# Recognition of a fungal guanylate kinase by a two-helix minibinder

The target is a fungal guanylate kinase, the enzyme that phosphorylates GMP to GDP. Its binding site runs along a phenylalanine-rich N-terminal helix and onto an adjoining surface of aromatic and charged residues.

Target sequence: MNHVKTIKKNFLFQMDLFFFFNIYMFNTFSRRIVTTYRRSFISQFANMSSSSSSNSTRPIVISGPSGTGKSTLLKKLFAEYPGRFGFSVSNTTRKPRPGEVDGKDYNFSSVEEFKQLIEEEKFIEWAQFSGNYYGTTVKAVKDVAEQGRTCLLDIDMQGVKSVKKTDLNARYLFISPPSIEELRTRLTGRGTETDESLEKRIAAASAEMEYAETGAHDQIIVNDDLEKAYVEFKKFILEQE

Starting binder, 79 residues: MSDKEVVEQARLQIAQGEAVLKALQADLEEAQQVARHLGDDSEEAKAEIRALEEAVKMQKEQIKKFRKALKEYIEALKQ

Structure prediction before any mutation:
């Protein structure tokens, strides 16, 4: 058999494999609905309740590094007190993914409409990610409070700084890992993190913890034991000040 | 198809693979930034991000493997 013909035949086979691999990857992964999981979490909050409240309607800002169990604490809270709390509906300029509902998962708008809200200073914060705009309006937070529910804002350090500049009179809670080293251990235990991605997440977590150490929050909860952390979390959330 | 045409087609497929990688990286970055912006640490959010991270890793590895195969093919043609 001709040696050159065999080499070419084998390479053409590798070309076919690579071609179909690219089609598979594009069709399988690049069309995934990344935000559907947030829709499911938000939709647990179903009920507009009570026409008035003599208790606190102050929004509560909850922040802390990823991997600290904030969403687990929030799930426990919503399960124990259905209808008492709410999230604000964020605005975005990305197109809805299959299964997303306008006004429920996001307030979907054009880039022009979003930029008009920026010019009118309607946002607490906004950001651009990969050509799409995302933001939280002051109105969306006030709408939850006006319904007699406590608005929970699960946002980052920049969001905390932005809310402090508004007239929302929020309360601030930080959920902390026991240490940066413990957070690193939790993140590496998944076995899928690249060294570069891990370093970015640790750096972001370190910056958030440094900001929390300046006294930016009304309380810091160290989530070392979920049940102990939830007792402290619930006490803060339900406390009137 | 000539050897020259095979090499040219292989380079076009590499460019297509790089475009897929760029799209996966953009989707991953968007998912990470949105989750961070909204502070979402749910297991569902983490699983979606991990799947995209693995897809990016797999795409990089396949492009690298195919570039090596093309280099070896070109070198074999010179012999």
């Amino acid at each position: 058999m001709n040696h050159v013909k065999t080499i070419k035949k084998n390479f053409l086979f590798q070309m076919d494999l690579f071609f179909f691999f690219n089609i598979y990857m594009f069709n399988t992964f690049s069309r995934r609905i990344v935000t559907t999981y947030r829709r499911s979490f938000i939709s647990q909050f179903a009920n507009m309740s009570s026409s008035s409240s003599s208790n606190s309607t102050r929004p509560i800002v909850i922040s802390g590094p990823s991997g600290t169990g904030k969403s687990t604490l929030l799930k426990k809270l919503f399960a124990e007190y259905p209808g008492r709390f709410g999230f604000s509906v964020s605005n975005t300029t990305r197109k809805p993914r299959p299964g997303e509902v306008d006004g429920k998962d996001y307030n979907f708008s054009s880039v022009e409409e979003f930029k008009q809200l920026i010019e009118e200073e309607k946002f607490i914060e906004w950001a651009q990610f990969s050509g799409n705009y995302y933001g939280t309006t002051v109105k969306a937070v006030k709408d939850v409070a006006e319904q007699g529910r406590t608005c929970l804002l699960d946002i980052d350090m920049q969001g905390v700084k932005s809310v402090k500049k508004t007239d929302l009179n929020a309360r601030y809670l930080f959920i902390s890992p026991p240490s940066i080293e413990e957070l690193r251990t939790r993140l590496t235990g998944r076995g899928t993190e690249t060294d570069e991605s891990l370093e970015k997440r640790i750096a972001a977590a370190s910056a958030e913890m440094e900001y929390a150490e300046t006294g930016a929050h009304d309380q810091i909860i160290v989530n070392d034991d979920l049940e102990k952390a939830y007792v402290e979390f619930k006490k803060f959330i339900l406390e009137q000040e | 198809m000539s050897d020259k045409e095979v090499v040219e087609q292989a380079r076009l497929q590499i460019a297509q693979g790089e475009a897929v990688l760029k799209a996966l990286q953009a989707d991953l970055e968007e998912a990470q930034q949105v989750a961070r912006h909204l502070g979402d640490d749910s297991e569902e959010a983490k699983a979606e991000i991990r799947a995209l991270e693995e897809a990016v890793k797999m795409q990089k590895e396949q492009i690298k493997k195919f570039r090596k195969a093309l280099k070896e093919y070109i070198e074999a043609l010179k012999q």

Both binder helices initially lie against the target helix, covering its F11, M15, F18, F21 and F29. The end of binder helix 1 reaches target E125, F129 and Y134. All structures and binding outcomes here are computational predictions, with no experimental measurement behind them. Each design is made from, and compared with, the best so far, called the incumbent.

## 1. H37N

H37N probably improves binding greatly. At the end of helix 1, histidine rests against target E125, whereas asparagine meets target F87 in a shifted pose. Binder E30 trades its hydrogen bond to target Y134 for packing against F78 and P82, and binder E29 gains a salt bridge to target K104. The benefit may owe more to this new seating than to the amide itself. H37N is carried forward.

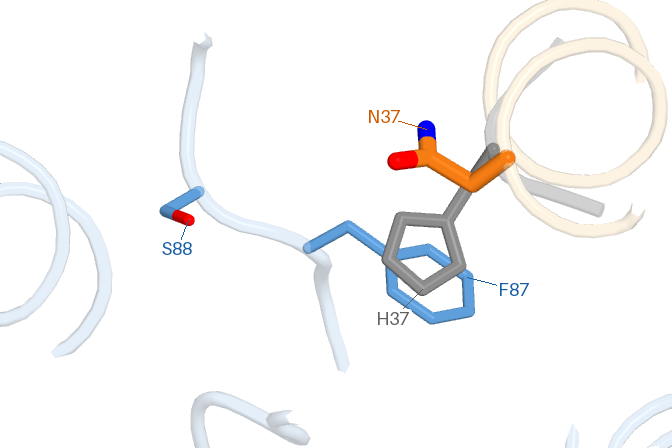
H37N near target F87 and S88, with the old binder laid onto the new pose, the old side chain gray, the new one orange and target residues blue. Dashes in these pictures mark polar contacts in a single prediction; a bond that most other predictions lack is treated as absent in the text.

## 2. A51K

Versus the incumbent, A51K is predicted to bind far worse. Both side chains at this helix 2 position only graze target F29, so local contacts do not explain the loss. The pose shifts, however, and helix 1 gives up its new contacts with target K104, F78 and P82.

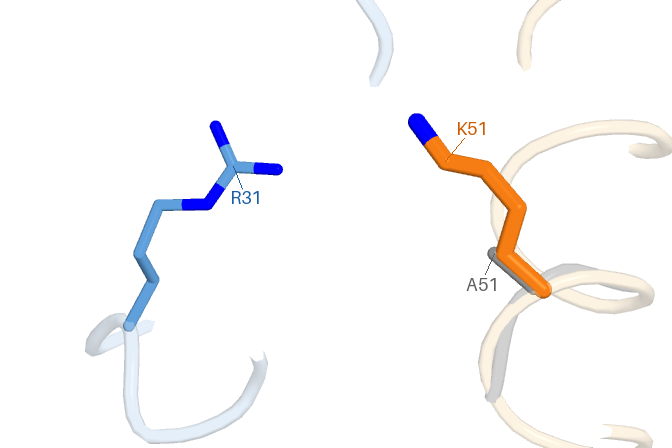
A51K near target R31, with the old binder laid onto the new pose.

## 3. Q13N/A51G/Q62A

For Q13N/A51G/Q62A, the computed result is a gain in binding over the incumbent. In helix 1, N13 keeps the packing against target F18 and F19 and adds a backbone hydrogen bond with N22. In helix 2, A62 touches target F18 as well as F21, while G51 remains peripheral. Binder Q16 and V20 also gain contacts along the target helix. Smaller side chains may let the helices settle closer, although no single mutation can be credited. All three are carried forward.

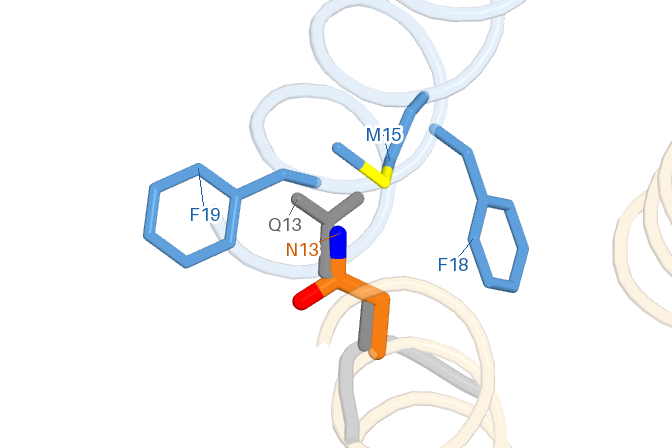
Q13N beside target M15, F18 and F19.

## 4. A10R/G17L/D27S

A10R/G17L/D27S is expected to impair binding severely. Along helix 1, position 10 leaves target F11 for M15 and a salt bridge with D16, and L17 puts bulk against target F19 and N22. S27 hydrogen-bonds to target T36 but lacks the aspartate's links to S30, R31 and R32. The pose shifts, perhaps because the larger residues crowd a close-fitting face as a polar anchor disappears.

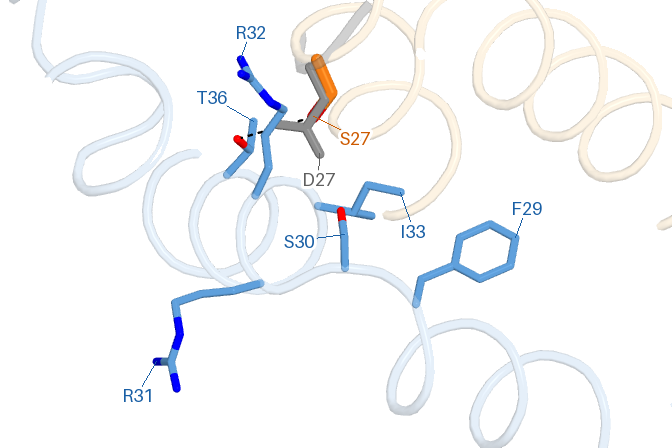
D27S among target S30, R31, R32 and T36.

## 5. V20G/N37A/I63F

Against the incumbent, V20G/N37A/I63F binds far worse in the model. The original residues touch the target at separate places: V20 around F26, N37 at F87 and I63 at F18. The variant cannot be placed reliably, so its contacts are unknown. Glycine could cost both packing and helix stability, and phenylalanine could crowd the interface, but the effects cannot be separated.

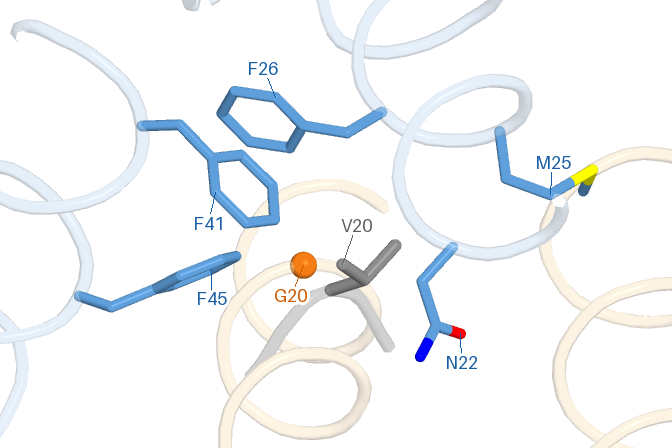
V20G near target N22, F26, F41 and F45, with the variant laid onto the earlier pose.

## 6. E48Y

Predicted binding for E48Y shows a large loss. This helix 2 glutamate forms a salt bridge with target R31, whereas tyrosine lies against target I33 and Y37. The pose moves, and helix 1 loses contacts with target K104, F78 and P82. The ring may be accommodated only at the expense of the wider fit.

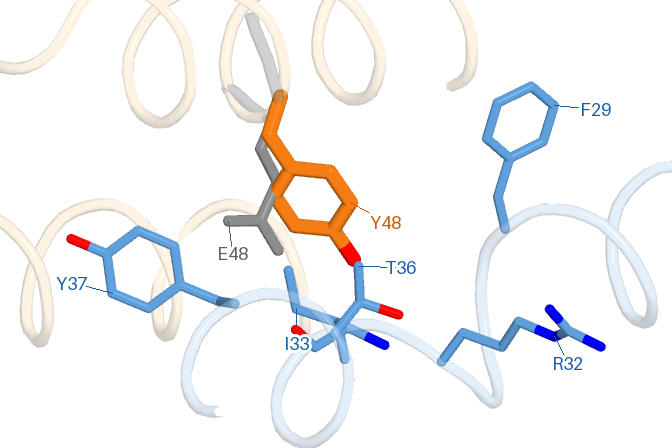
E48Y near target I33 and Y37, with the old binder laid onto the new pose.

## 7. A19Y/E30W/Q33D

A19Y/E30W/Q33D is predicted to weaken binding. In helix 1, Y19 reaches target M48 as well as F45, and W30 spreads over target F78 and F85 through F87. Lost are E30's salt bridge to target R31 and the hydrogen bonds from E30 and Q33 to the target backbone at G83 and F87. Added aromatic contact apparently does not repay these polar losses.

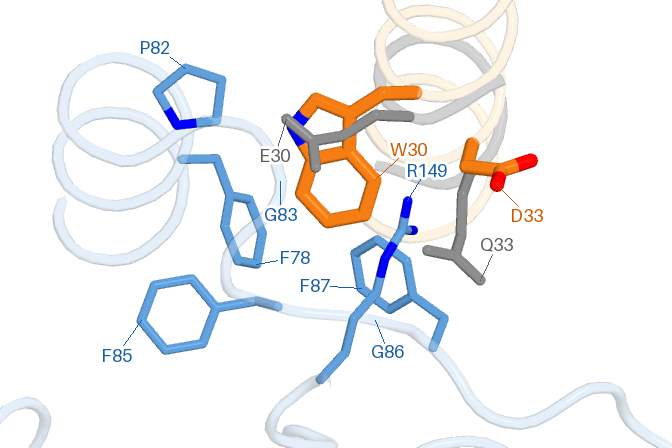
E30W and Q33D beside target F78, G83, F85 and F87.

## 8. E48R

Versus the incumbent, E48R is modelled as binding better. Arginine gives up the salt bridge with target R31 but packs against that residue, despite their like charges, and hydrogen-bonds to the backbone of target F29. Binder L52 also gains contact with F29. These additions seem to outweigh the repulsion and the loss of helix 1's salt bridge to target K104 and contact with P82. E48R is carried forward.

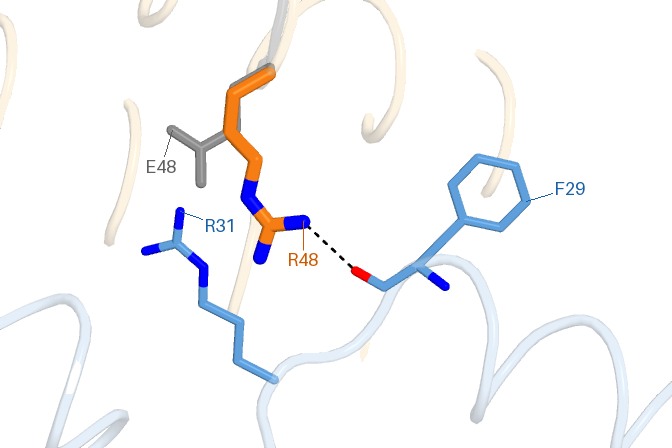
E48R beside target F29 and R31.

## 9. N37H

For N37H, predicted binding is roughly at parity with the incumbent. The restored histidine sits against target F87 as asparagine does, although binder R36 and L38 lose some packing. Position 37 thus appears to accept either residue in this setting, suggesting that the earlier gain depended on the change of pose. N37 stays.

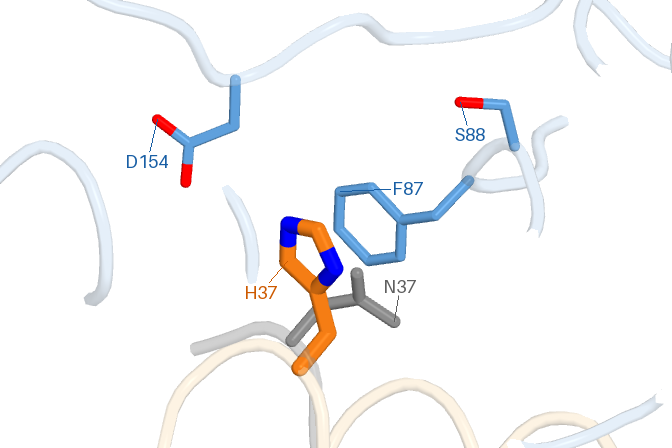
N37H near target F87, S88 and D154.

## 10. S2Q/A26D/R36L

S2Q/A26D/R36L probably impairs binding greatly. Position 2, in the N-terminal loop, still only brushes target K8. In helix 1, D26 and L36 find no stable partner, whereas R36 packs against target D105 and Y106 and forms a salt bridge with D105. The pose shifts, and contacts with target N22 and F26 are lost. Removing the arginine is a plausible cause, but it is not tested alone.

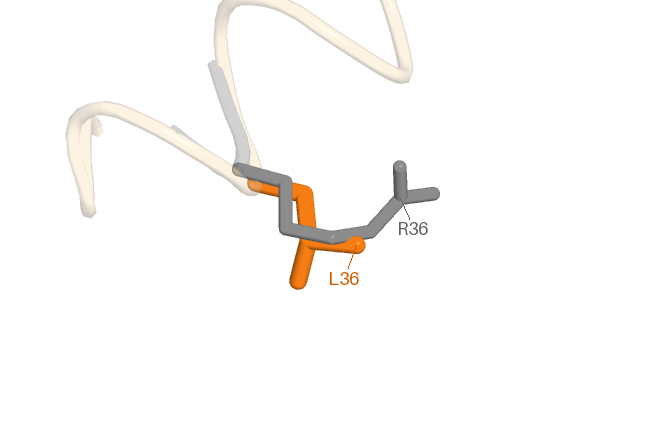
R36L, with the old binder laid onto the new pose and no target residue close enough to draw.

## 11. A23I

A23I is predicted to bind about as well as the incumbent. Midway along helix 1, alanine touches target F26, and isoleucine extends to R32 and F45 too. There seems to be room for a larger hydrophobe but little reward, and A23 stays.

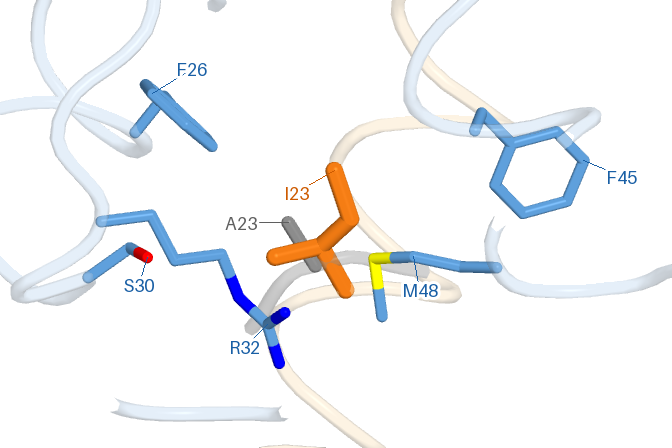
A23I among target F26, R32 and F45.

## 12. E30F

The computed result for E30F is a large loss of binding. Phenylalanine covers target F78 and F85 through F87 but cannot make the glutamate's hydrogen bond to the G83 backbone. Nearby in helix 1, Q33 also loses its bond to the target backbone. This echoes the design containing E30W and suggests that the target loop needs polar partners, despite its aromatic side chains.

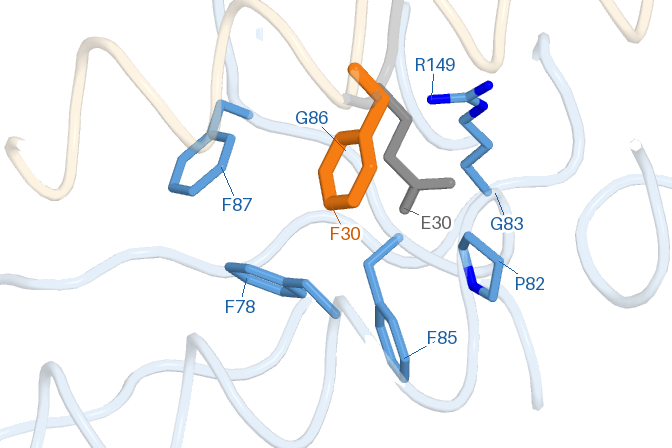
E30F beside target F78, G83, F85 and F87.

## 13. L52V

L52V is expected to impair binding. Leucine reaches from helix 2 to target F29, while the shorter valine makes no lasting contact. Helix 1 gains contacts with target S30 through R32 but loses one with F26. Leucine's reach appears to matter, and it is retained.

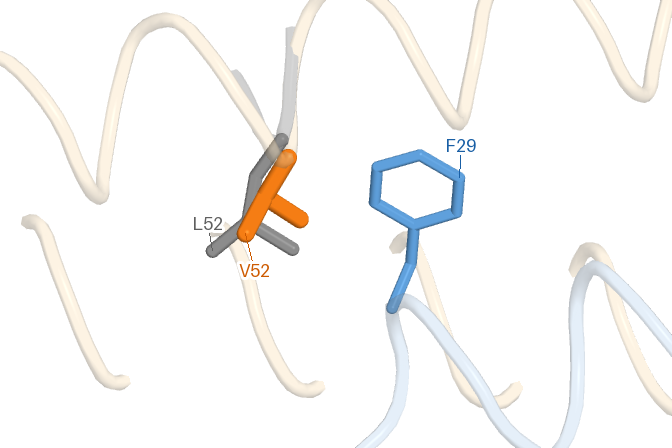
L52V near target F29.

## 14. M58V

Versus the incumbent, M58V binds about equally well in the model. Either side chain packs from helix 2 against target F21 and M25. That preserved contact may explain the tolerance, although contacts elsewhere with target S71 and Q14 lapse. M58 stays.

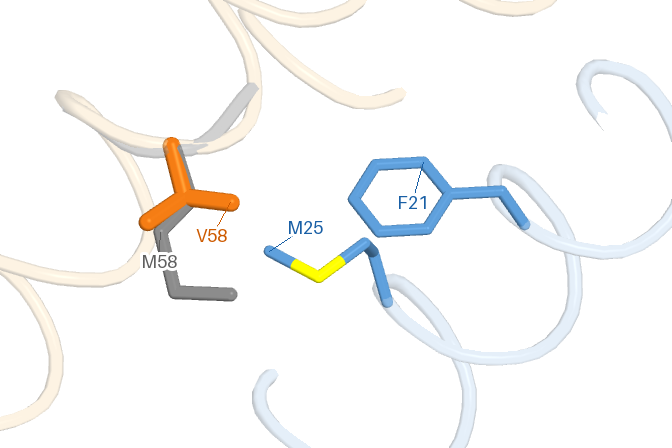
M58V against target F21 and M25.

## 15. D3I

For D3I, computed binding is essentially level with the incumbent. Aspartate at the start of helix 1 forms a salt bridge with target K8, while isoleucine has no steady partner. An ion pair at the rim may contribute little because water competes for both charges. D3 stays.

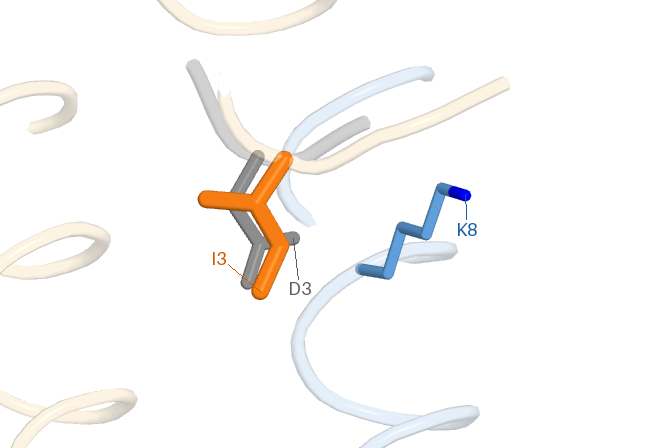
D3I near target K8.

## 16. E54N

E54N probably makes no appreciable difference to binding. Neither side chain at this helix 2 position holds a contact with the target, which is consistent with the charge being dispensable. The incumbent stands.

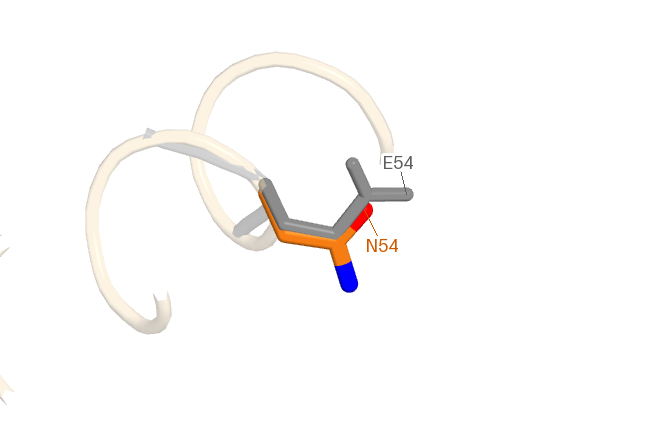
E54N, with no target residue close enough to draw.

## The best design

The best design combines Q13N/H37N/E48R/A51G/Q62A. It is predicted to bind far better than the starting binder, and its interface is modelled with confidence.

Final sequence: MSDKEVVEQARLNIAQGEAVLKALQADLEEAQQVARNLGDDSEEAKARIRGLEEAVKMQKEAIKKFRKALKEYIEALKQ

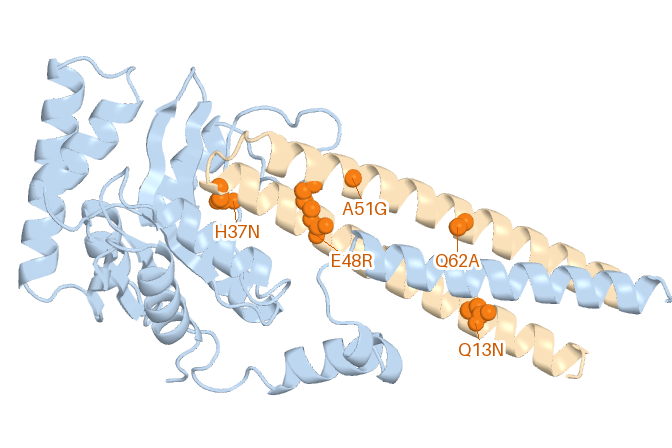
The final complex, with the target pale blue, the binder pale orange and side chains that differ from the start shown as orange spheres.

## What this target wants

The predictions favor a close-fitting hydrophobic face along the target's N-terminal helix. Binder V6, A10, F66, L70 and Y73 surround target F11, while A62 and I63 meet F18, V20 and A23 cover F26, and L24, L52 and A55 meet F29. Smaller residues at binder positions 13, 51 and 62 are favored as a group, and the amides Q16 and Q59 hydrogen-bond to target N22.

At the target's loops, the predictions favor polar partners. Binder D27 pairs with target R32 and R36 with D105, while binder E30, Q33 and R48 hydrogen-bond to the target backbone. Position 37 accepts asparagine or histidine against target F87 in the final pose, and positions 3, 23, 54 and 58 tolerate the mutations tried.

The models disfavor an aromatic ring at binder position 30 or 48, lysine at 51 and shortening L52 to valine. Bulk at 10 and 17, glycine at 20 and removal of D27 or R36 are also suspect, though that evidence comes only from combined mutations.